Designing a minibinder against SdhE

A glutamate stands out in this site on SdhE, the FAD assembly factor from Rhodobacterales: its charged side chain lies at the edge of a patch of leucine, isoleucine and methionine. The starting design is a helical minibinder of 79 residues. Everything said here about structures and binding comes from computed predictions, with nothing measured.

Target: MTDVEINTLKRLRLRSWRRGMKEMDLILGSYADAHLADLDAGTIELYEEMLTENDQELYRWVSGQAAPPPRFAPLVSEITAHMSDGLNKSRSS

Starting design: HLSEEELEKMLEKIMNFLTINAAVIRMLYKEQGMSEEEAEKRFKERFKEFLEEDLPEAAKYLKELEPLLDEMFREYVLQ

Here is the predicted structure of the unmutated complex.
């Protein structure tokens, strides 16, 4: 992984945690921590583009309240699945 | 009168929203120090807002959905 790629991931992770809406901090920040390093370069570019979207719109897409633009649909689906997996973990006790 | 297909789609949207809403509220409660009372209030308020804005035909069933909300809060937020 090049220095440029490492710095890109660090910048995107920071932007994921630093939103204007606490719900989106938690959703995007936790997704980035878990998955961002595993995304291919094309998906990283889409992720960066998606981060420029309004937080209220992002929340509506992830929660299923509105359909995302088609280019973001697979990525939004991945984020939704990430949140669902957090609830469906094996017994926490 | 809703068809069986329309009802199934409505329930799917409700369950999808509740799943994401529960996940976010759980993080606020467990990780960000929100009280149980505040978490329950926000969980129910967000669901009511969702129905009124996005599924108004389902909003008339809010009272009938309350036991589901209570169960999901206990099972997915508090656990």
């Amino acid at each position: 992984m090049t220095d440029v790629e490492i710095n890109t991931l660090k910048r995107l992770r920071l932007r994921s945690w630093r939103r204007g809406m606490k719900e989106m901090d938690l959703i995007l920040g936790s997704y980035a921590d878990a998955h961002l390093a595993d995304l291919d370069a094309g998906t990283i570019e889409l992720y960066e583009e998606m981060l420029t979207e309004n937080d209220q719109e992002l929340y509506r897409w992830v929660s299923g309240q509105a359909a995302p633009p088609p280019r973001f649909a697979p990525l939004v689906s991945e984020i939704t699945a990430h949140m669902s997996d957090g609830l469906n973990k094996s017994r926490s006790s | 009168h809703l068809s069986e297909e329309e009802l199934e789609k409505m329930l799917e949207k409700i369950m999808n929203f509740l799943t994401i809403n529960a996940a976010v509220i759980r993080m606020l409660y467990k990780e960000q120090g929100m009280s149980e009372e505040e978490a329950e209030k926000r969980f129910k308020e967000r669901f009511k807002e969702f129905l009124e804005e996005d599924l108004p035909e389902a909003a008339k069933y809010l009272k009938e959905l309350e036991p589901l909300l209570d169960e999901m809060f206990r099972e997915y937020v508090l656990q």

The glutamate is the target's Glu23, and it forms salt bridges with Arg42 and Arg46 of the binder's second helix. The binder's first helix supplies most of the nonpolar contact, running from the target's Ser63 and Gln65 across Met83 and Leu87 to Leu26. Each variant is made from the best design so far, called the baseline, and compared with it.

1. With R26K and E53R, predicted affinity decreases sharply, and the starting design remains the baseline. The binder's Arg26, in the first helix, only grazes the target's Leu87, and its Glu53, in the second, only grazes Arg60. The variant cannot be placed reliably on the target. A positive charge near Arg60 could be repulsive, but the two changes cannot be separated.

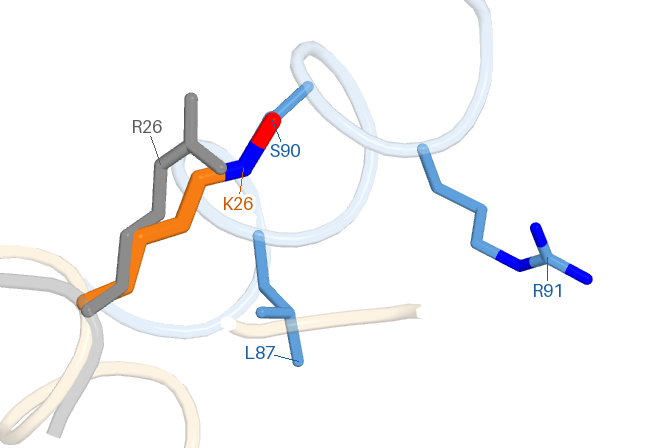
R26K beside the target's Leu87, Ser90 and Arg91, with the old side chain in gray, the new one in orange and target residues in blue. The close-ups each come from a single predicted structure, whose polar contacts are dashed; only those that persist from model to model count as bonds in the text.

2. L28I and Q79N together decrease predicted affinity and are dropped. The binder's Leu28, late in the first helix, rests against the target's Lys22 and Leu26, while its terminal Gln79 makes no lasting contact. The variant's binding mode is uncertain. Position 28 is the likelier cause because it lies in the interface, though this pair does not prove it.

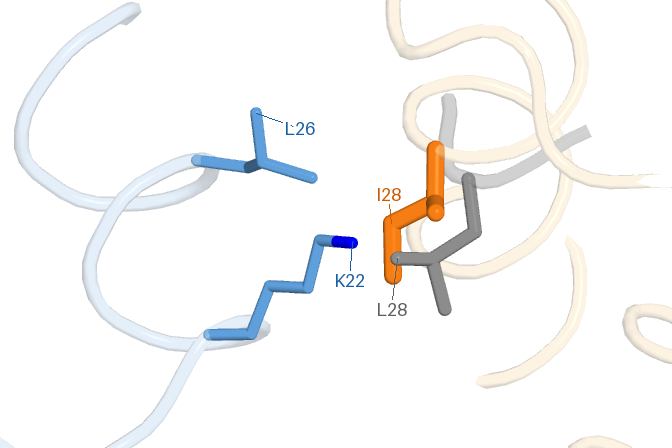
L28I with the target's Lys22 and Leu26.

3. Combining A23L with E53D brings a large decrease in predicted affinity, so neither is kept. The binder's Ala23 sits against the target's Met83 and Leu87, and no dependable complex emerges after the changes. An alanine lets a helix approach closely, and leucine may be too bulky here. Shortening the binder's Glu53, at the fringe near the target's Arg60, could also contribute.

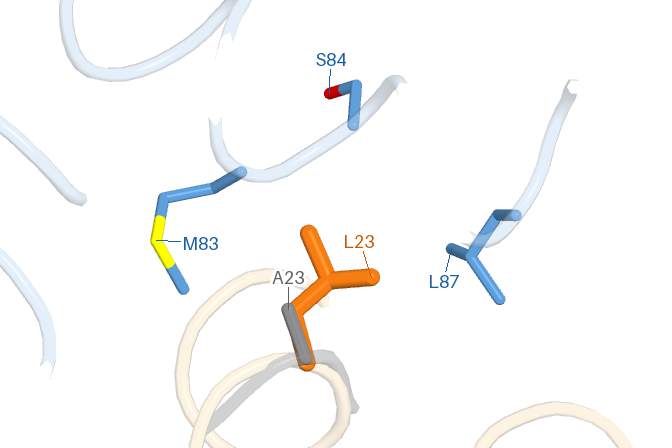
A23L with the target's Met83, Ser84 and Leu87.

4. F17Y and A22P decrease predicted affinity steeply, leaving the baseline as it is. The binder's Phe17 lies against the target's Ser63 and Gln65, and its Ala22 brushes Leu87. The variant has no well-defined placement. Proline lacks a backbone NH and tends to kink a helix, so it may distort the main binding helix. The effect of the tyrosine hydroxyl cannot be read separately.

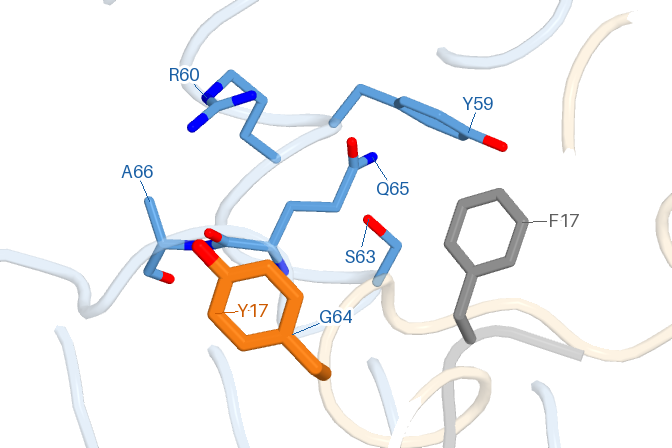
F17Y, laid onto the earlier design's pose, near the target's Tyr59, Ser63 and Gln65.

5. V24I decreases predicted affinity and is set aside. The binder's Val24, in the first helix, nestles against the target's Glu23 and Ile27, whereas the isoleucine variant yields no trustworthy complex. Both residues are hydrophobic and branched at the beta carbon, and they differ by just one methylene group. That suggests a tight fit with little spare room.

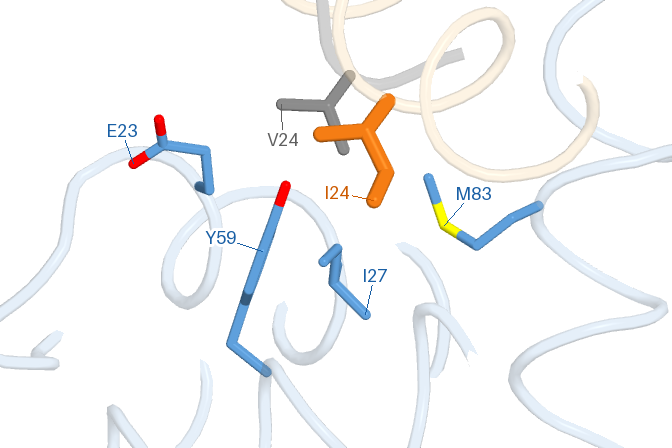
V24I among the target's Glu23, Ile27, Tyr59 and Met83.

6. With N16H, predicted affinity increases greatly, and this variant becomes the baseline. The binder's Asn16, in the first helix, makes only glancing contact with the target's Ser63. Histidine hydrogen-bonds to the backbone of Val62 and lies against Ser63, Gly64 and Thr80. Its ring offers both a polar nitrogen and a flat face, which seems to suit this spot where a target helix ends. Elsewhere, the binder's Ile20 gains contact with the target's Val62, Met27 reaches Met83, and Gln32 hydrogen-bonds to Lys22, as though the whole helix seats better.

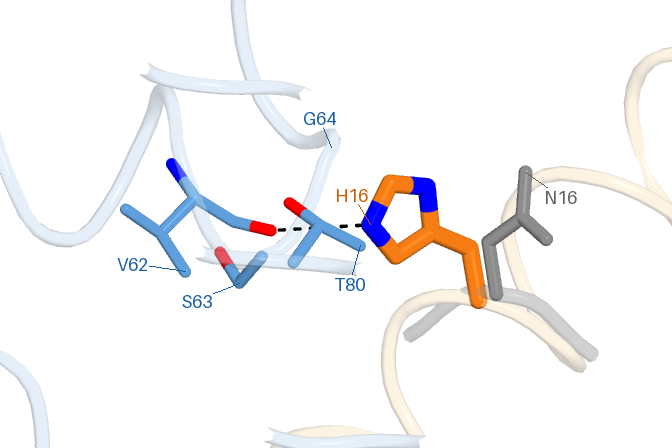
N16H with the target's Val62, Ser63, Gly64 and Thr80.

7. The pair H16K and F17K causes a large decrease in predicted affinity and is not carried forward. In the baseline, the binder's His16 holds the backbone of the target's Val62, and its Phe17 covers Tyr59, Ser63 and Gln65. With lysines there, the binder finds no convincing position. Flexible, charged chains are probably poor substitutes for the flat rings, though the loss cannot be divided between them.

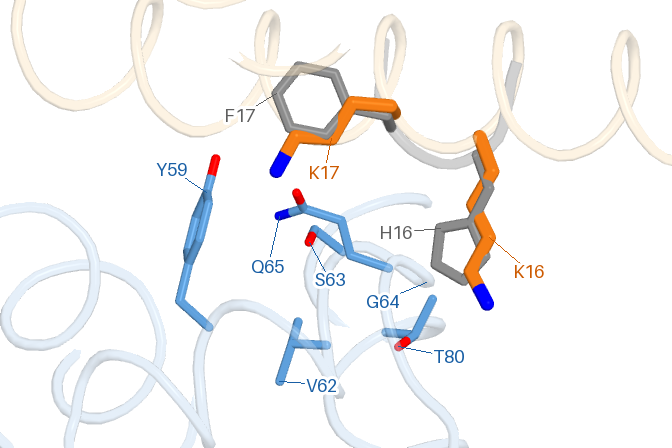
H16K and F17K, laid onto the earlier design's pose, with the target's Tyr59, Val62, Ser63, Gln65 and Thr80.

8. R26Q with R42K leaves predicted affinity about the same, and the baseline stands. The binder's Arg26 now touches and hydrogen-bonds to the target's Ser90. Glutamine keeps that bond and leans against Leu87. The binder's Arg42 is only loosely in touch with the target's Glu23 in this baseline, while lysine forms a salt bridge. The new contacts bring no net gain, but they show that the bond to Ser90 needs no charge.

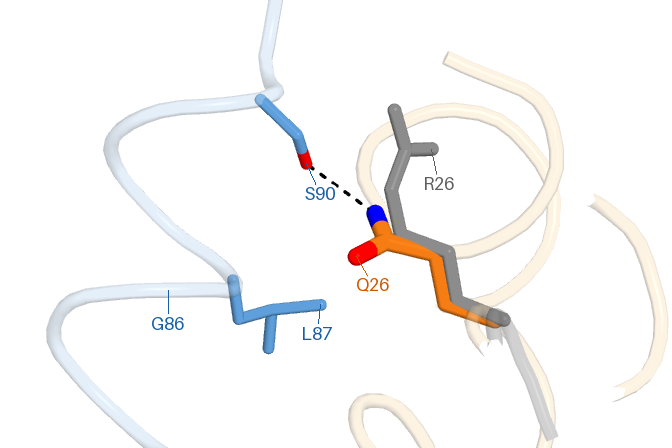
R26Q with the target's Gly86, Leu87 and Ser90.

9. Predicted affinity decreases heavily with A23L and R46A, and both are discarded. Leucine again replaces the binder's small Ala23 against the target's Met83 and Leu87, and alanine at 46 cannot maintain the salt bridge to Glu23. The complex is too uncertain to inspect. Both variants containing A23L fare badly, which fits crowding, but each carries a second change.

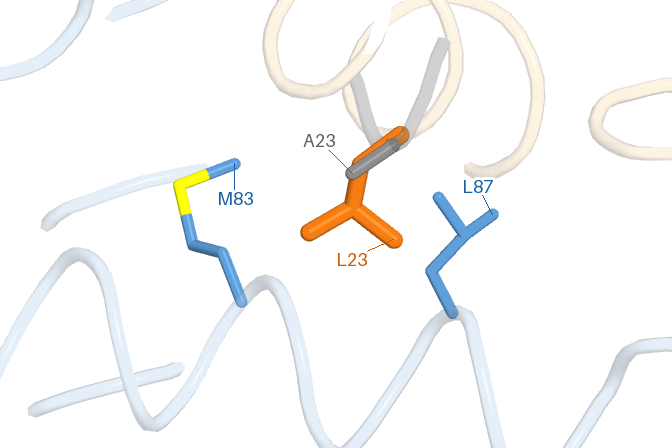
A23L with the target's Met83 and Leu87.

10. K13Y and R46L also give a large decrease in predicted affinity, so the baseline is unchanged. The binder's Lys13, in the first helix, has no consistent partner on the target, whereas its Arg46 pairs with Glu23. No reliable arrangement is found for the variant. Leucine offers a carboxylate neither charge nor hydrogen bonds, making the lost salt bridge a plausible cause, although the tyrosine may matter too.

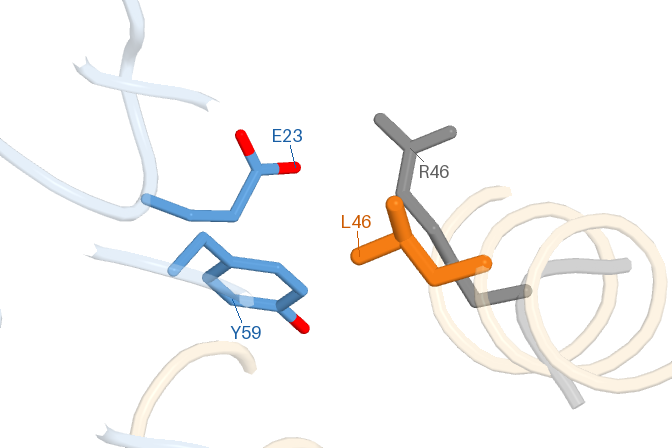
R46L with the target's Glu23 and Tyr59.

11. L28I, this time alone, decreases predicted affinity markedly and is left behind. Isoleucine still touches the target's Lys22 and Leu26, as leucine does. However, the binder's Gln32, in the following loop, loses both its hydrogen bond to Lys22 and its contact with Leu26. Moving the side-chain branch closer to the backbone may shift the end of the helix. The result fits variant 2 and shows that a change can keep its own contacts while costing a neighbor's.

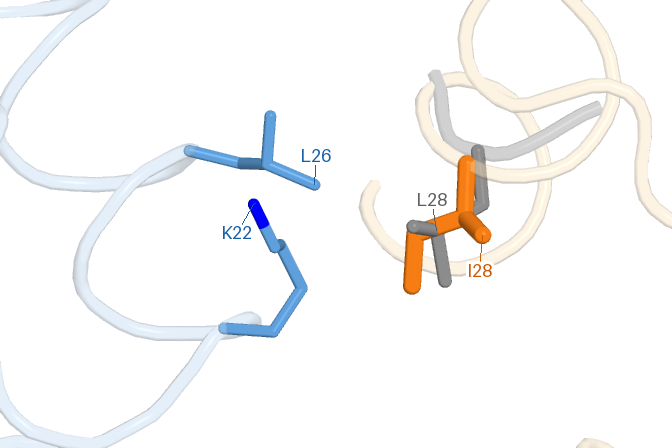
L28I beside the target's Lys22 and Leu26.

12. N21E together with R46K increases predicted affinity, and both enter the baseline. The binder's Asn21, in the first helix, hardly reaches the target's Tyr59. The longer glutamate hydrogen-bonds to it, despite coming close to the like charge of the target's Glu23. The binder's Lys46 preserves the salt bridge to Glu23, and its Arg42 regains one. These positive residues may make the neighboring acids tolerable. Neither change can take the credit alone.

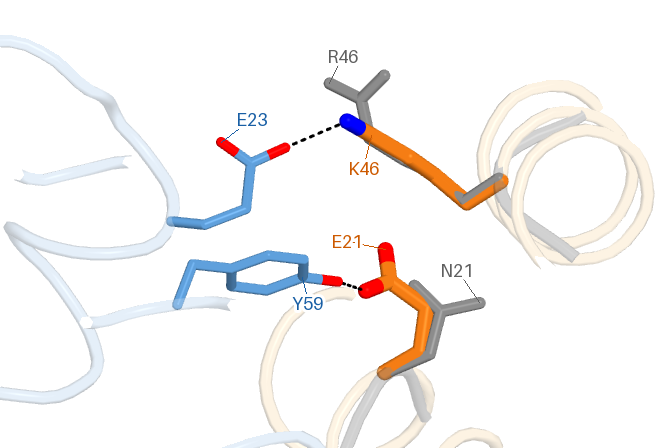
N21E and R46K with the target's Glu23 and Tyr59.

13. Predicted affinity is essentially unchanged by I14V and R42Y, which are not adopted. Neither isoleucine nor valine at the binder's position 14, in the first helix, has a stable contact with the target. At 42, tyrosine replaces the salt bridge to the target's Glu23 with a hydrogen bond. A neutral donor appears to be an adequate partner from this position.

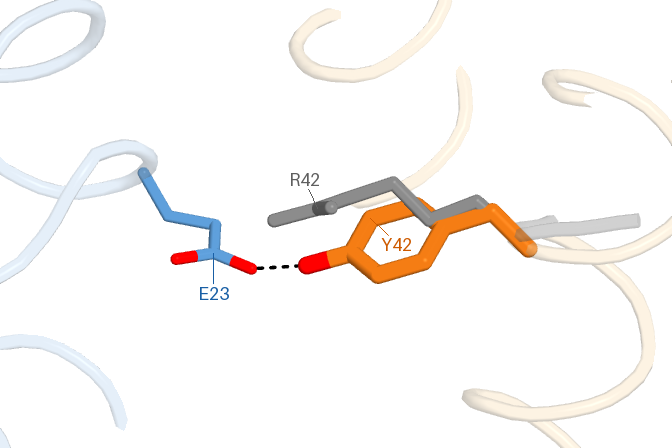
R42Y with the target's Glu23.

14. H16N and E21N, which restore the starting asparagines, decrease predicted affinity substantially, and the baseline holds. The binder's position 16 gives up its bond to the backbone of the target's Val62 and its contacts with Gly64 and Thr80, merely skimming Ser63. Position 21 loses its bond to Tyr59. Variant 6 suggests that the histidine explains much of the loss, but the share of each change is unknown.

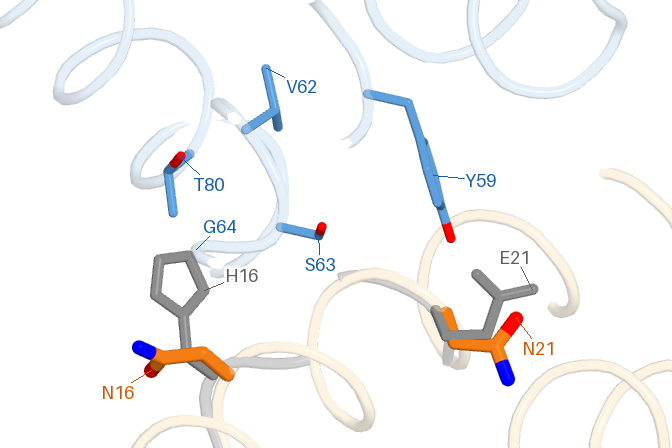
H16N and E21N with the target's Tyr59, Val62, Ser63, Gly64 and Thr80.

15. On its own, R42Y makes no appreciable difference to predicted affinity and is not kept. The binder's Tyr42 again hydrogen-bonds to the target's Glu23, and here the salt bridge from its Lys46 disappears as well. Glu23 thus seems to accept different polar partners, and no particular salt bridge looks indispensable.

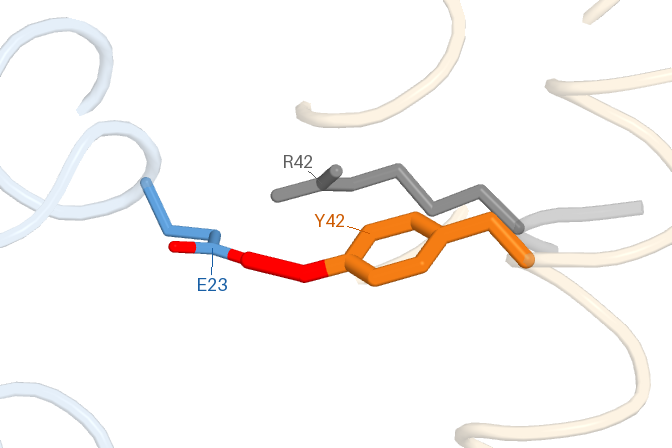
R42Y beside the target's Glu23.

16. A large decrease in predicted affinity follows F17I and R42G, so both are dropped. The binder loses the Phe17 ring that lies against the target's Ser63 and Gln65, along with the Arg42 side chain that reaches Glu23. The variant's placement is unresolved. Isoleucine may fit poorly where a flat ring sat, and glycine can destabilize a helix while offering no side-chain donor. Either could be responsible.

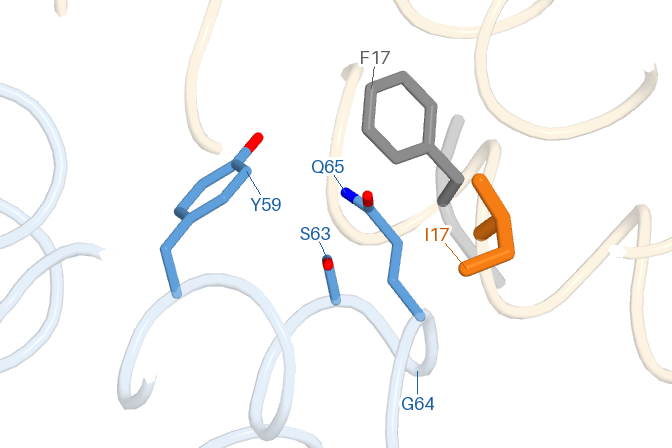
F17I with the target's Tyr59, Ser63, Gly64 and Gln65.

17. E21Q decreases predicted affinity, and the baseline keeps its glutamate. The binder's Gln21 retains the hydrogen bond to the target's Tyr59 and removes the like-charge approach to Glu23, so the contacts do not explain the result. A carboxylate may accept a stronger hydrogen bond than an amide, or interact favorably with the binder's own Lys46, but both ideas are conjecture.

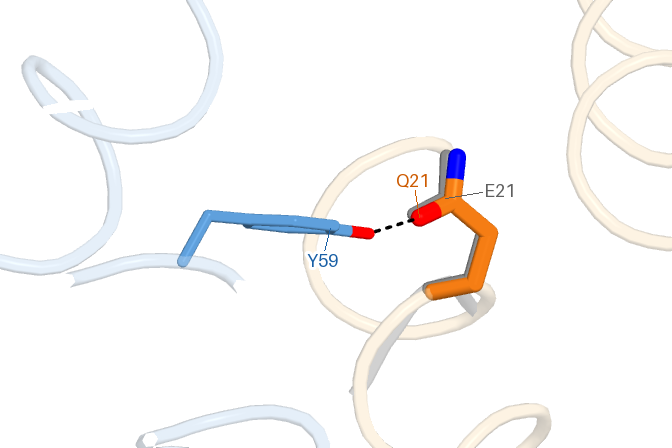
E21Q with the target's Tyr59.

The best design overall is variant 12, which carries N16H, N21E and R46K. Its interface is modelled with confidence, and its predicted affinity is far higher than that of the starting design.

Final design: HLSEEELEKMLEKIMHFLTIEAAVIRMLYKEQGMSEEEAEKRFKEKFKEFLEEDLPEAAKYLKELEPLLDEMFREYVLQ

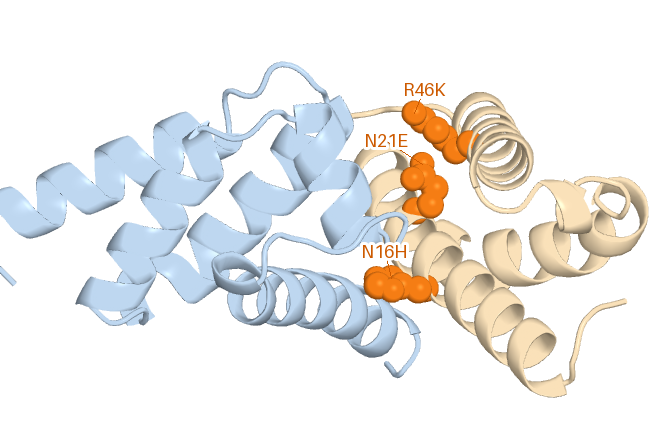
The final complex, with the target in pale blue, the binder in pale orange and the side chains that differ from the start as orange spheres.

For this target, the predictions favor a closely fitted helix with polar anchors along its edges. The clearest preference is for histidine at binder position 16, bonding to the backbone of the target's Val62. The binder's Phe17, Ile20, Ala23, Val24, Met27 and Leu28 carry the nonpolar contact, from the target's Ser63 across Met83 and Leu87 to Leu26. Shape matters here: valine is favored over isoleucine at 24, and leucine over isoleucine at 28, where it appears to help Gln32 reach the target's Lys22. Phenylalanine at 17 and alanine at 23 look worth keeping, though they are only ever changed alongside other residues.

Around the target's Tyr59 and Glu23, the predictions favor glutamate at binder position 21, lysine or arginine at 46, and a hydrogen-bond donor at 42, whether arginine, lysine or tyrosine. Arginine or glutamine at 26 can reach the target's Ser90. The final model also has salt bridges from the binder's Asp54 and Glu75 to the target's Arg60 and Arg91, whose value is untested. The predictions argue against extra bulk in the closely fitted center and, more tentatively, against proline or glycine in the contacting helices and nonpolar side chains at 46.